Reading the interface between a minibinder and an Rrf2 family regulator

The surface covered by the binder comes mainly from two stretches of an Rrf2 family transcriptional regulator from Actinomycetota. One is the start of the chain and its first helix, and the other is a later loop running into a helix. Together they present aromatic rings flanked by positively charged side chains.

Target sequence: MRISAKAEYAVRAAAELATGGETPMPAEALARAAGVPHRFLEGILTDLRREGLVLSRRGAGGGHLLARPAERVTIADVIRAVEGPLVFVRDERPGEIAYQGAAAILPQVWVALRANVRAVLEQVTLADLAAGHVPGVVADLTSDEDAWRNP

Starting minibinder, 82 residues: PTVRELISELHGVASGESRRIVRQARAAFDVAVRDYSNRAGYATLNFLAELRDRNARDPEVMRVARQLHAALEDYFSNGTNV

Co-folded model of the target and the binder:
């Protein structure tokens, strides 16, 4: 499993918008601050506007800003806005695949996987990112040095 | 170096299944340029991410892959050095 380039870019862009509060950020400044290629940023902003996470203002002093308070927007919300549902197994939702034989418990395993992904990504807000604050669920999961080891 | 030069170098230092992934990245990049396709641009970056995953312990592949990633982001920002 891998977080896509689009999802990563979207989270980076949304986090930079959160640093600006209610001050709109022009697209060029946002691309530089987030390190997101300008070509991809417009499509990302379109998806975020469609899902009600971003507003855009025209004219002098215009640009982009969050449509909701940063403390109420999670990493999960941003990823869903650009990629859709967080977890699929072979184009199926986790609990909707039927298996026979020894694999019969796999739907429950996939549901548990989705629950854990949500337990992390729904607990980290854009406000946390903007403030450099590590939420307790993340700190707990990363407190053991083994969590940082690459297998 | 240009994106296409780095793709060629990456193909040269990669082996096995990783060479096929480099060819997929090249094909996706060609579409991204020809059609101005953001979907193909993302596909290029995603193939490169898969290549880095498979070759994390190969310093030569990783060196070229990092250079290619930077060159791709520069191309998608500025539209030069294909």
């Amino acid at each position: 499993m891998r977080i896509s380039a689009k999802a990563e870019y979207a989270v980076r862009a949304a986090a930079e918008l959160a640093t600006g509060g209610e001050t709109p950020m022009p697209a060029e400044a946002l691309a530089r601050a987030a390190g997101v290629p300008h070509r991809f940023l417009e499509g990302i902003l379109t998806d975020l506007r469609r899902e009600g996470l971003v507003l855009s203002r025209r004219g002098a002093g215009g640009g982009h800003l969050l449509a909701r308070p940063a403390e109420r927007v999670t990493i999960a919300d941003v990823i869903r806005a650009v990629e859709g549902p967080l977890v699929f197994v072979r184009d199926e939702r986790p609990g909707e695949i039927a298996y026979q034989g020894a694999a019969a418990i796999l739907p429950q395993v996939w549901v548990a996987l989705r629950a854990n992904v949500r337990a992390v990504l729904e607990q980290v807000t854009l406000a946390d990112l903007a403030a450099g604050h590590v939420p307790g669920v993340v700190a707990d999961l990363t407190s053991d040095e083994d969590a940082w080891r690459n297998p | 170096p240009t994106v296409r030069e780095l793709i060629s170098e990456l193909h040269g230092v990669a082996s096995g299944e990783s060479r096929r992934i480099v060819r997929q990245a090249r094909a996706a990049f060609d579409v991204a340029v020809r059609d101005y396709s953001n979907r193909a641009g993302y596909a290029t970056l995603n193939f490169l991410a898969e290549l880095r995953d498979r070759n994390a312990r190969d310093p030569e592949v990783m060196r070229v892959a990092r250079q290619l990633h930077a060159a791709l982001e520069d191309y998608f920002s500025n539209g030069t050095n294909v």

All structures and outcomes here are computed rather than measured. Each step mutates the best design so far, and mutated positions always belong to the binder.

Step 1 changes Y to R at position 42 and E to W at position 50, both in helix 3. Y42 lies against target A5, K6, Y9 and F40, and E50 against target R2. Once these mutations are introduced, the predicted interaction weakens greatly. No reliable complex emerges. Putting a charge in an aromatic patch may be costly, though W50 could share the blame.

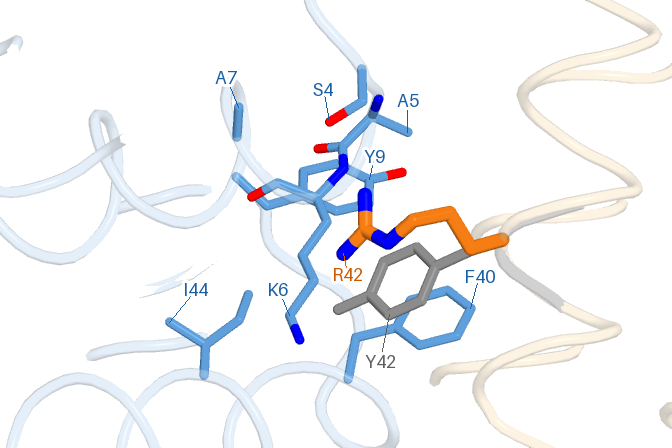
Y42R laid onto the earlier pose near target K6, Y9 and F40, with the old side chain gray, the new one orange and target residues blue. The close-ups each come from a single predicted structure, whose polar contacts are dashed; the description keeps to bonds found in a majority of the models.

Step 2 changes S to Q at position 37, Y to D at 42 and F to V at 76. The loop backbone at S37 hydrogen bonds to target R39, Y42 covers the aromatic patch, and F76 in helix 4 rests on target P37, R39 and F40. If these go ahead, the starting design is expected to remain much the better binder. The variant cannot be placed with confidence, plausibly because two interface rings are gone.

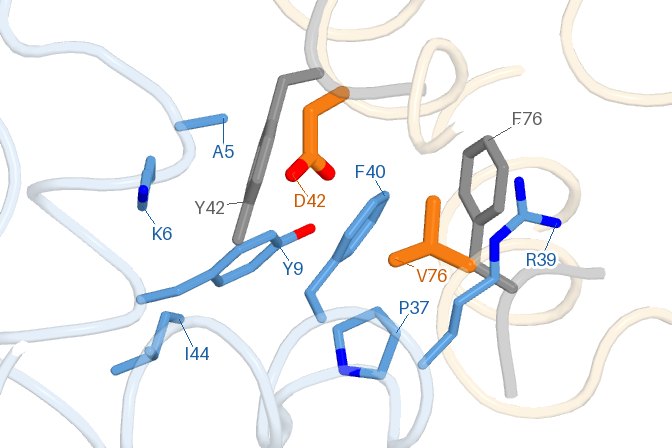
Y42D and F76V laid onto the earlier pose near target Y9, P37, R39 and F40.

Step 3 changes N to D at positions 38 and 46 in helix 3. N38 hydrogen bonds to target R39 and touches F40, while N46 hydrogen bonds to the backbone of target A5. The variant is predicted to engage the target far more strongly, and both mutations are kept. D38 forms a salt bridge with target R39 and still touches F40. D46 retains the backbone bond and adds contact with target S4. Acids probably suit this basic surface, although the two contributions cannot be separated.

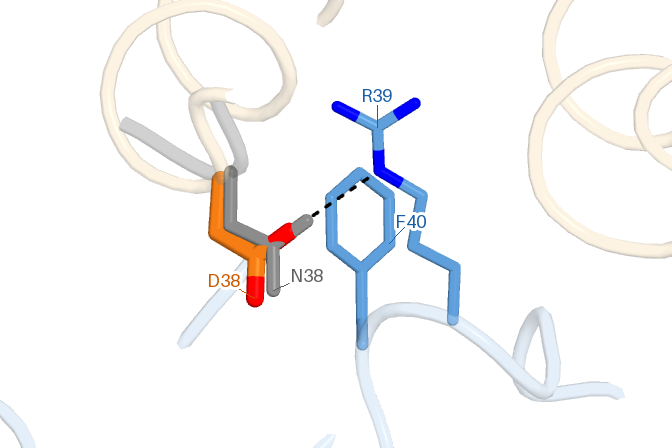
N38D beside target R39 and F40.

Step 4 changes A to M at position 32, D to I at 46 and D to S at 53. The backbone of A32 in helix 2 bonds to target R39, D46 meets target S4 and A5, and D53 in helix 3 forms a salt bridge with target R2. The computed consequence is greatly weakened binding. The pose is uncertain, perhaps because two polar anchors disappear together.

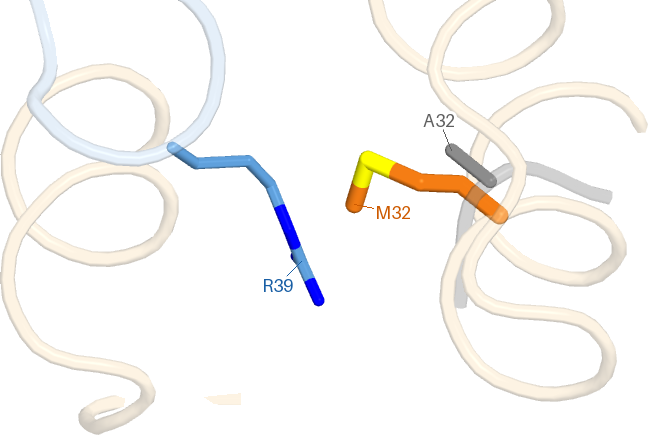
A32M near target R39.

Step 5 changes Y to R at position 36, A to G at 49 and R to M at 52. Loop residue Y36 leans on target R39. In helix 3, A49 grazes target R2 and R52 has no lasting target contact. Modeling suggests that the binder gains affinity, and all three mutations are carried forward. R36 only brushes target R39, G49 still grazes R2, and M52 finds no steady partner, so the contacts leave the gain unexplained.

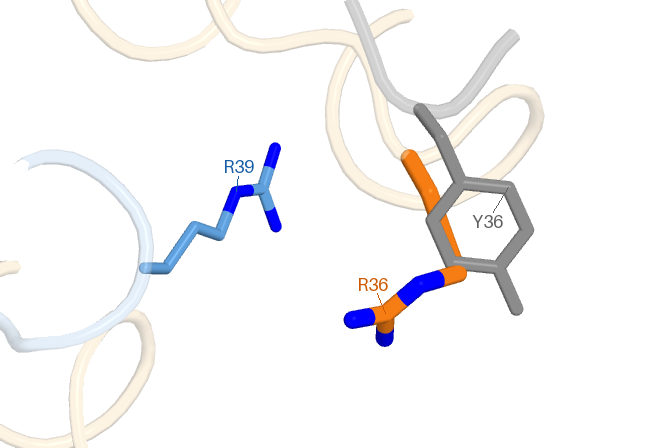
Y36R beside target R39.

Step 6 changes Y to N at position 75 and F to Y at 76, in helix 4. Y75 skims target R39, and F76 covers target P37, R39 and F40. Introducing the pair sharply decreases predicted affinity. Both positions lose target R39, binder L45 loses target F40, and binder E73 stops packing against target Y9. The added hydroxyl may fit poorly, or the ring at 75 may support the binder's shape.

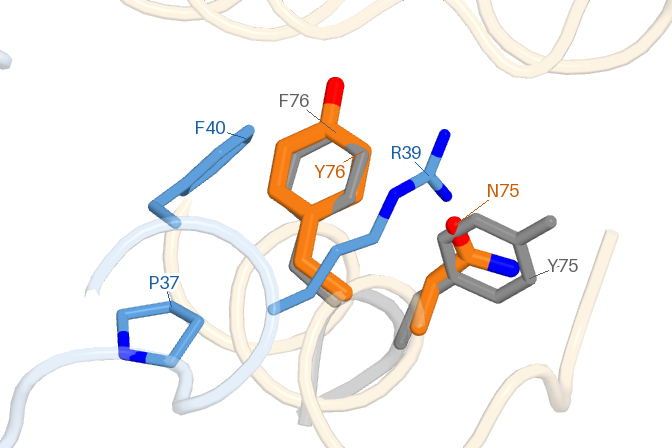
F76Y and Y75N with target P37, R39 and F40.

Step 7 changes E to R at position 60 and V to F at 61, helix 4 sites without steady target contact. Once they are introduced, the modelled interaction persists about unaltered, and the step 5 design stays. The new side chains also lie outside the interface, which probably explains the tolerance.

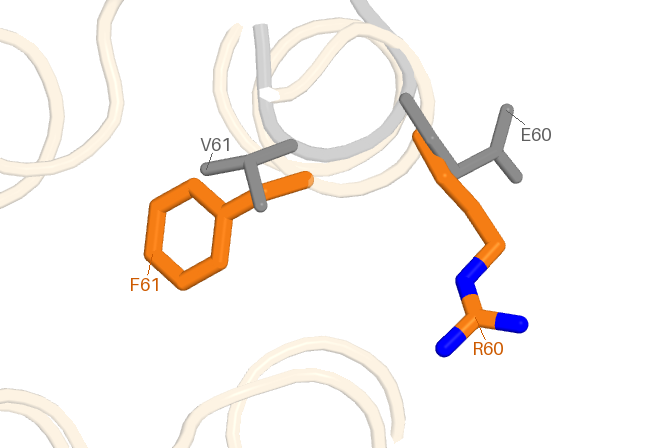
E60R and V61F, with no target residue close enough to draw.

Step 8 changes Y to Q at position 75 and F to D at 76. Y75 lies at the fringe of target R39, and F76 spans target P37, R39 and F40. With these in place, the best design so far is predicted to bind far better than the variant. D76 keeps only R39. Binder Y42 gains a bond to the backbone of target F40, but binder D38 and E73 lose some packing. An acid near arginine apparently cannot replace the ring's nonpolar surface, though Q75 may also contribute.

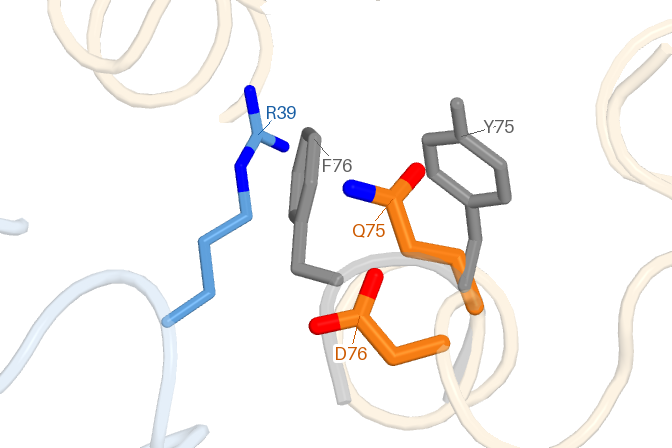
F76D and Y75Q near target R39, with the old binder laid onto the new pose.

Step 9 changes Y to M at position 42, G to Q at 49 and E to T at 73. Y42 contacts target K6, Y9 and F40, and G49 grazes target R2. E73 in helix 4 hydrogen bonds to target Y9 and touches P37. This variant engages the target far less strongly in the prediction. Neither M42 nor T73 reaches target Y9, a likely cost, and binder S37 and L45 also lose contacts.

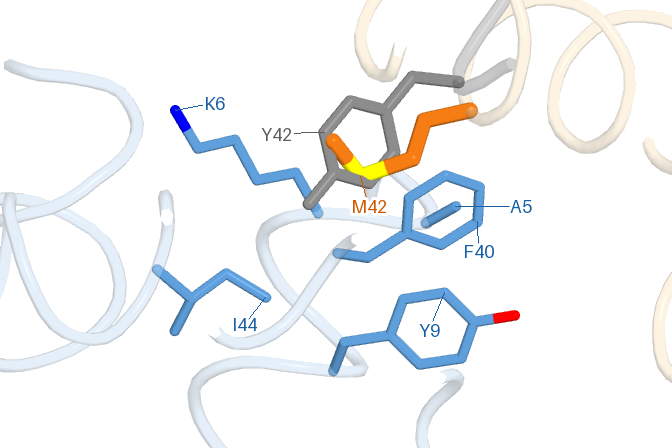
Y42M among target A5, K6, Y9 and F40.

Step 10 changes G to Q at position 41 and F to L at 47 in helix 3, and S to D at 77 in helix 4. G41 lightly touches target F40, F47 has no steady target partner, and S77 skims target P37 and H38. The predicted result is much weaker binding. Q41 bonds to target R39 and D77 to the backbone of target H38, but binder S37, D38 and F76 each give up a contact. New bonds may come at the expense of better ones.

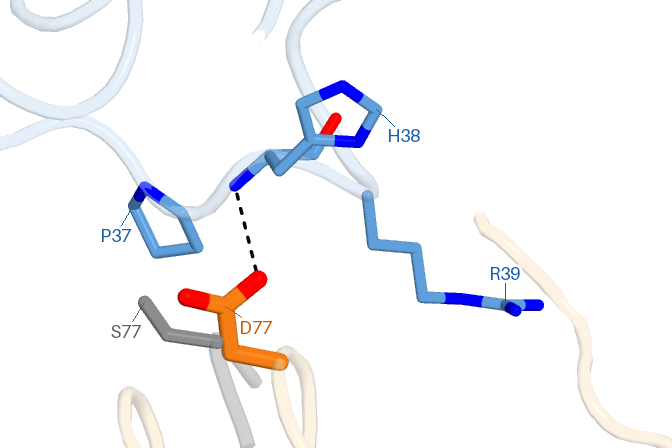
S77D with target P37, H38 and R39.

Step 11 changes D to V at position 38, Y to Q at 42 and D to K at 53. The aspartates pair with target R39 and R2, and Y42 sits on the aromatic patch. Modeling suggests a large loss of affinity. No dependable pose results, probably because both salt bridges and a ring are removed, and K53 could repel target R2.

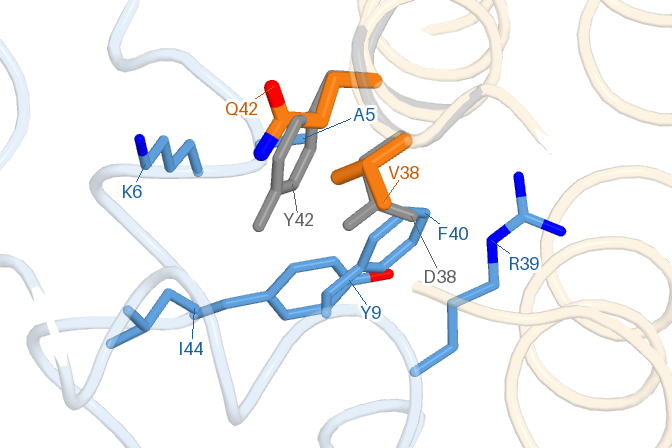
Y42Q and D38V laid onto the earlier pose near target Y9, R39 and F40.

Step 12 changes Y to L at position 42 and E to Q at 50. Y42 rests on target K6, Y9 and F40, while E50 now hardly reaches target R2. Introducing them leaves predicted affinity about unchanged, and neither is kept. L42 covers the same residues plus target A5, although some contacts elsewhere lapse. Nonpolar packing here seems to matter more than the ring or its hydroxyl.

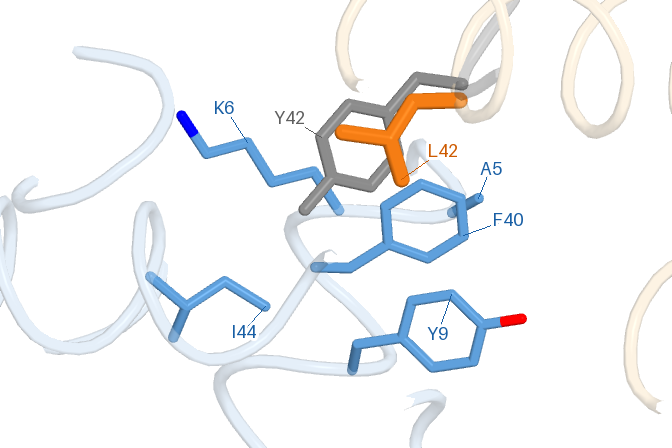
Y42L among target A5, K6, Y9 and F40.

Step 13 changes D to M at position 46, G to Y at 49 and E to D at 50. D46 holds target S4 and A5, and the other two brush target R2. Once these are made, the computed interaction weakens greatly. The binder has no convincing placement. Methionine cannot reproduce the aspartate's hydrogen bond, and tyrosine may crowd the target.

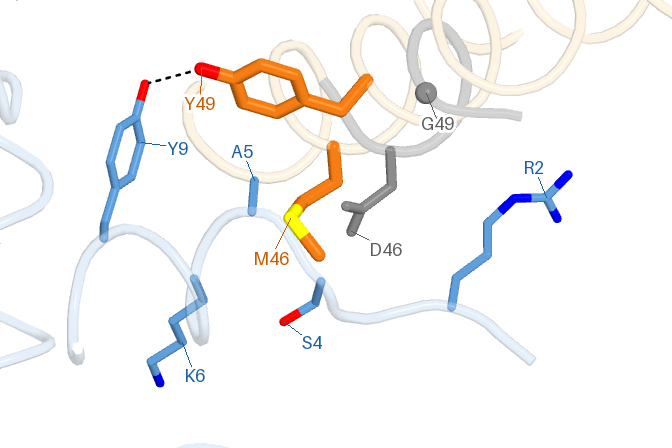
D46M and G49Y near target R2, S4 and A5.

Step 14 changes Y to F at position 42, G to A at 49 and D to E at 53. Y42 covers the aromatic patch, while G49 grazes target R2 and D53 pairs with it. If these go ahead, the best design so far is expected to remain the better binder. F42 keeps the packing and E53 the salt bridge, but binder S37 and L45 lose target R39 and F40, respectively. Even conservative mutations may shift the fit.

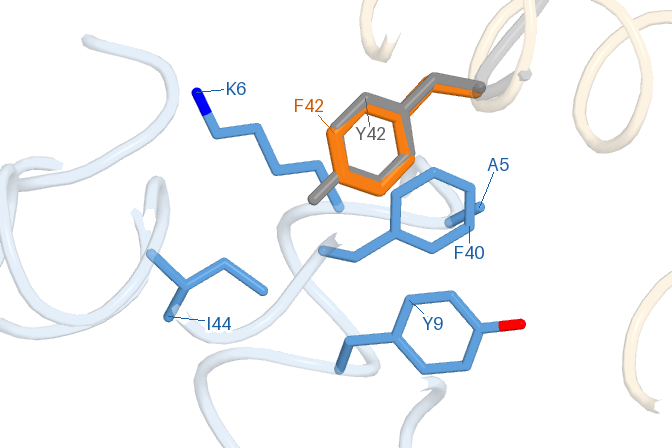
Y42F among target A5, K6, Y9 and F40.

Step 15 changes G to Q at position 49 and Y to L at 75, which make glancing contact with target R2 and R39, respectively. The variant is predicted to engage far less strongly. Q49 settles against R2, and L75 has no steady target contact. These small differences do not explain so large a loss.

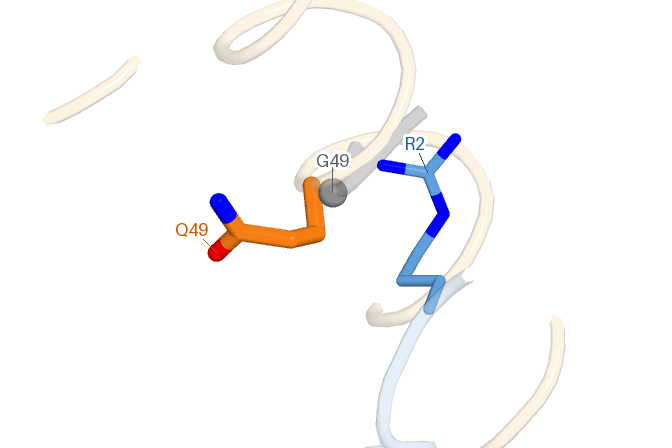
G49Q beside target R2.

Step 16 changes R to K at position 36 and S to D at 77. R36 brushes target R39, and S77 skims target P37 and H38. The modelled consequence is roughly preserved binding, and neither mutation is adopted. D77 meets P37 and hydrogen bonds to H38 without evident benefit. Its tolerance here suggests that Q41 or L47 drives the loss in step 10.

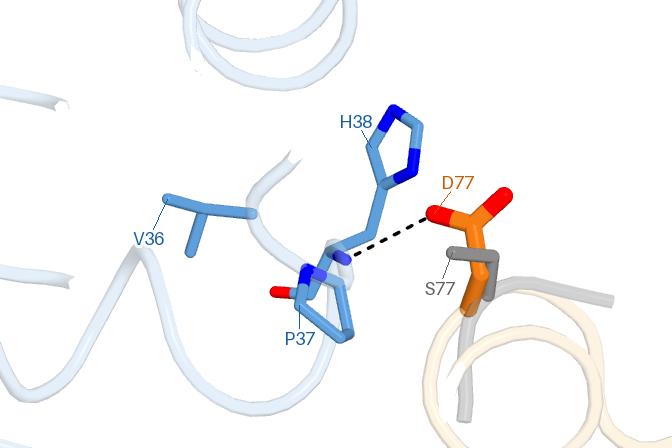
S77D with target V36, P37 and H38.

Step 17 changes D to W at position 38 and, in a loop, A to I at 56 and R to H at 57. D38 pairs with target R39, A56 has no steady partner, and R57 grazes target N150. Modeling suggests that the binder loses much of its affinity. Its position is unresolved, plausibly because a bulky ring replaces the salt bridge.

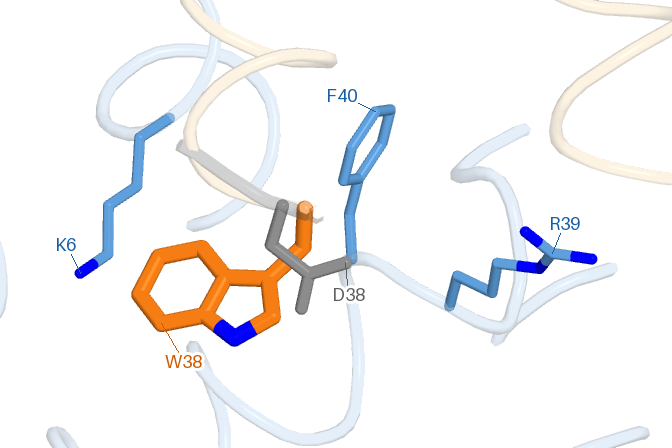
D38W near target K6, R39 and F40.

Step 18 changes D to T at position 53 and E to M at 73. D53 pairs with target R2, and E73 hydrogen bonds to target Y9. Introducing them decreases predicted affinity. T53 scarcely reaches R2, while M73 lies against target Y9 and P37 without the hydrogen bond. Either missing polar interaction could account for the decline.

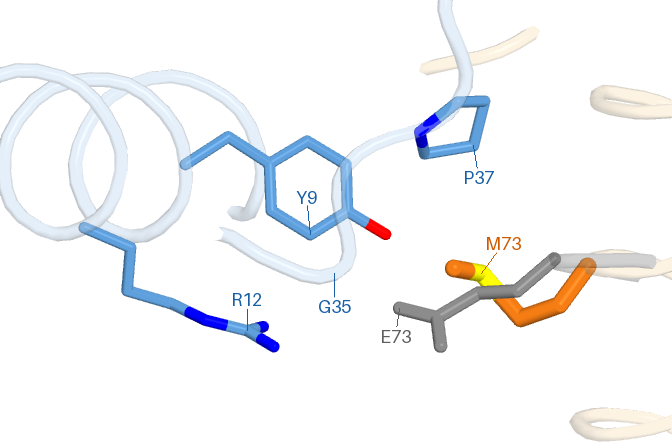
E73M with target Y9, R12, G35 and P37.

The best design overall comes from step 5 and carries D38, D46, R36, G49 and M52. It has a confidently modelled interface and is predicted to bind far better than the start.

Final sequence: PTVRELISELHGVASGESRRIVRQARAAFDVAVRDRSDRAGYATLDFLGELMDRNARDPEVMRVARQLHAALEDYFSNGTNV

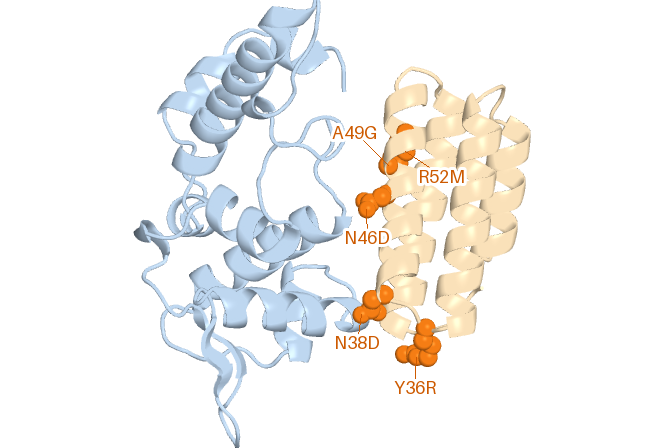
The final complex, with the target pale blue, the binder pale orange and side chains that differ from the start as orange spheres.

The predictions favor a nonpolar center bordered by acids. Binder Y42, L45 and F76 together cover target Y9, P37 and F40. Position 42 appears to accept leucine as well as tyrosine, while 76 does best as phenylalanine. Around them, the favored design pairs D38 with target R39 and D53 with target R2. Hydrogen bonds join binder D46 to the backbone of target A5, binder E73 to target Y9, and the backbone of binder S37 to target R39.

The predictions also favor keeping glycine at 49 and tyrosine at 75, despite their slight contacts. They disfavor charged or strongly polar replacements at 42 and 76, and removal of the anchoring acids, and they do not reliably reward extra hydrogen bonds at the rim. Since every step combines mutations, each preference for a single position remains an inference.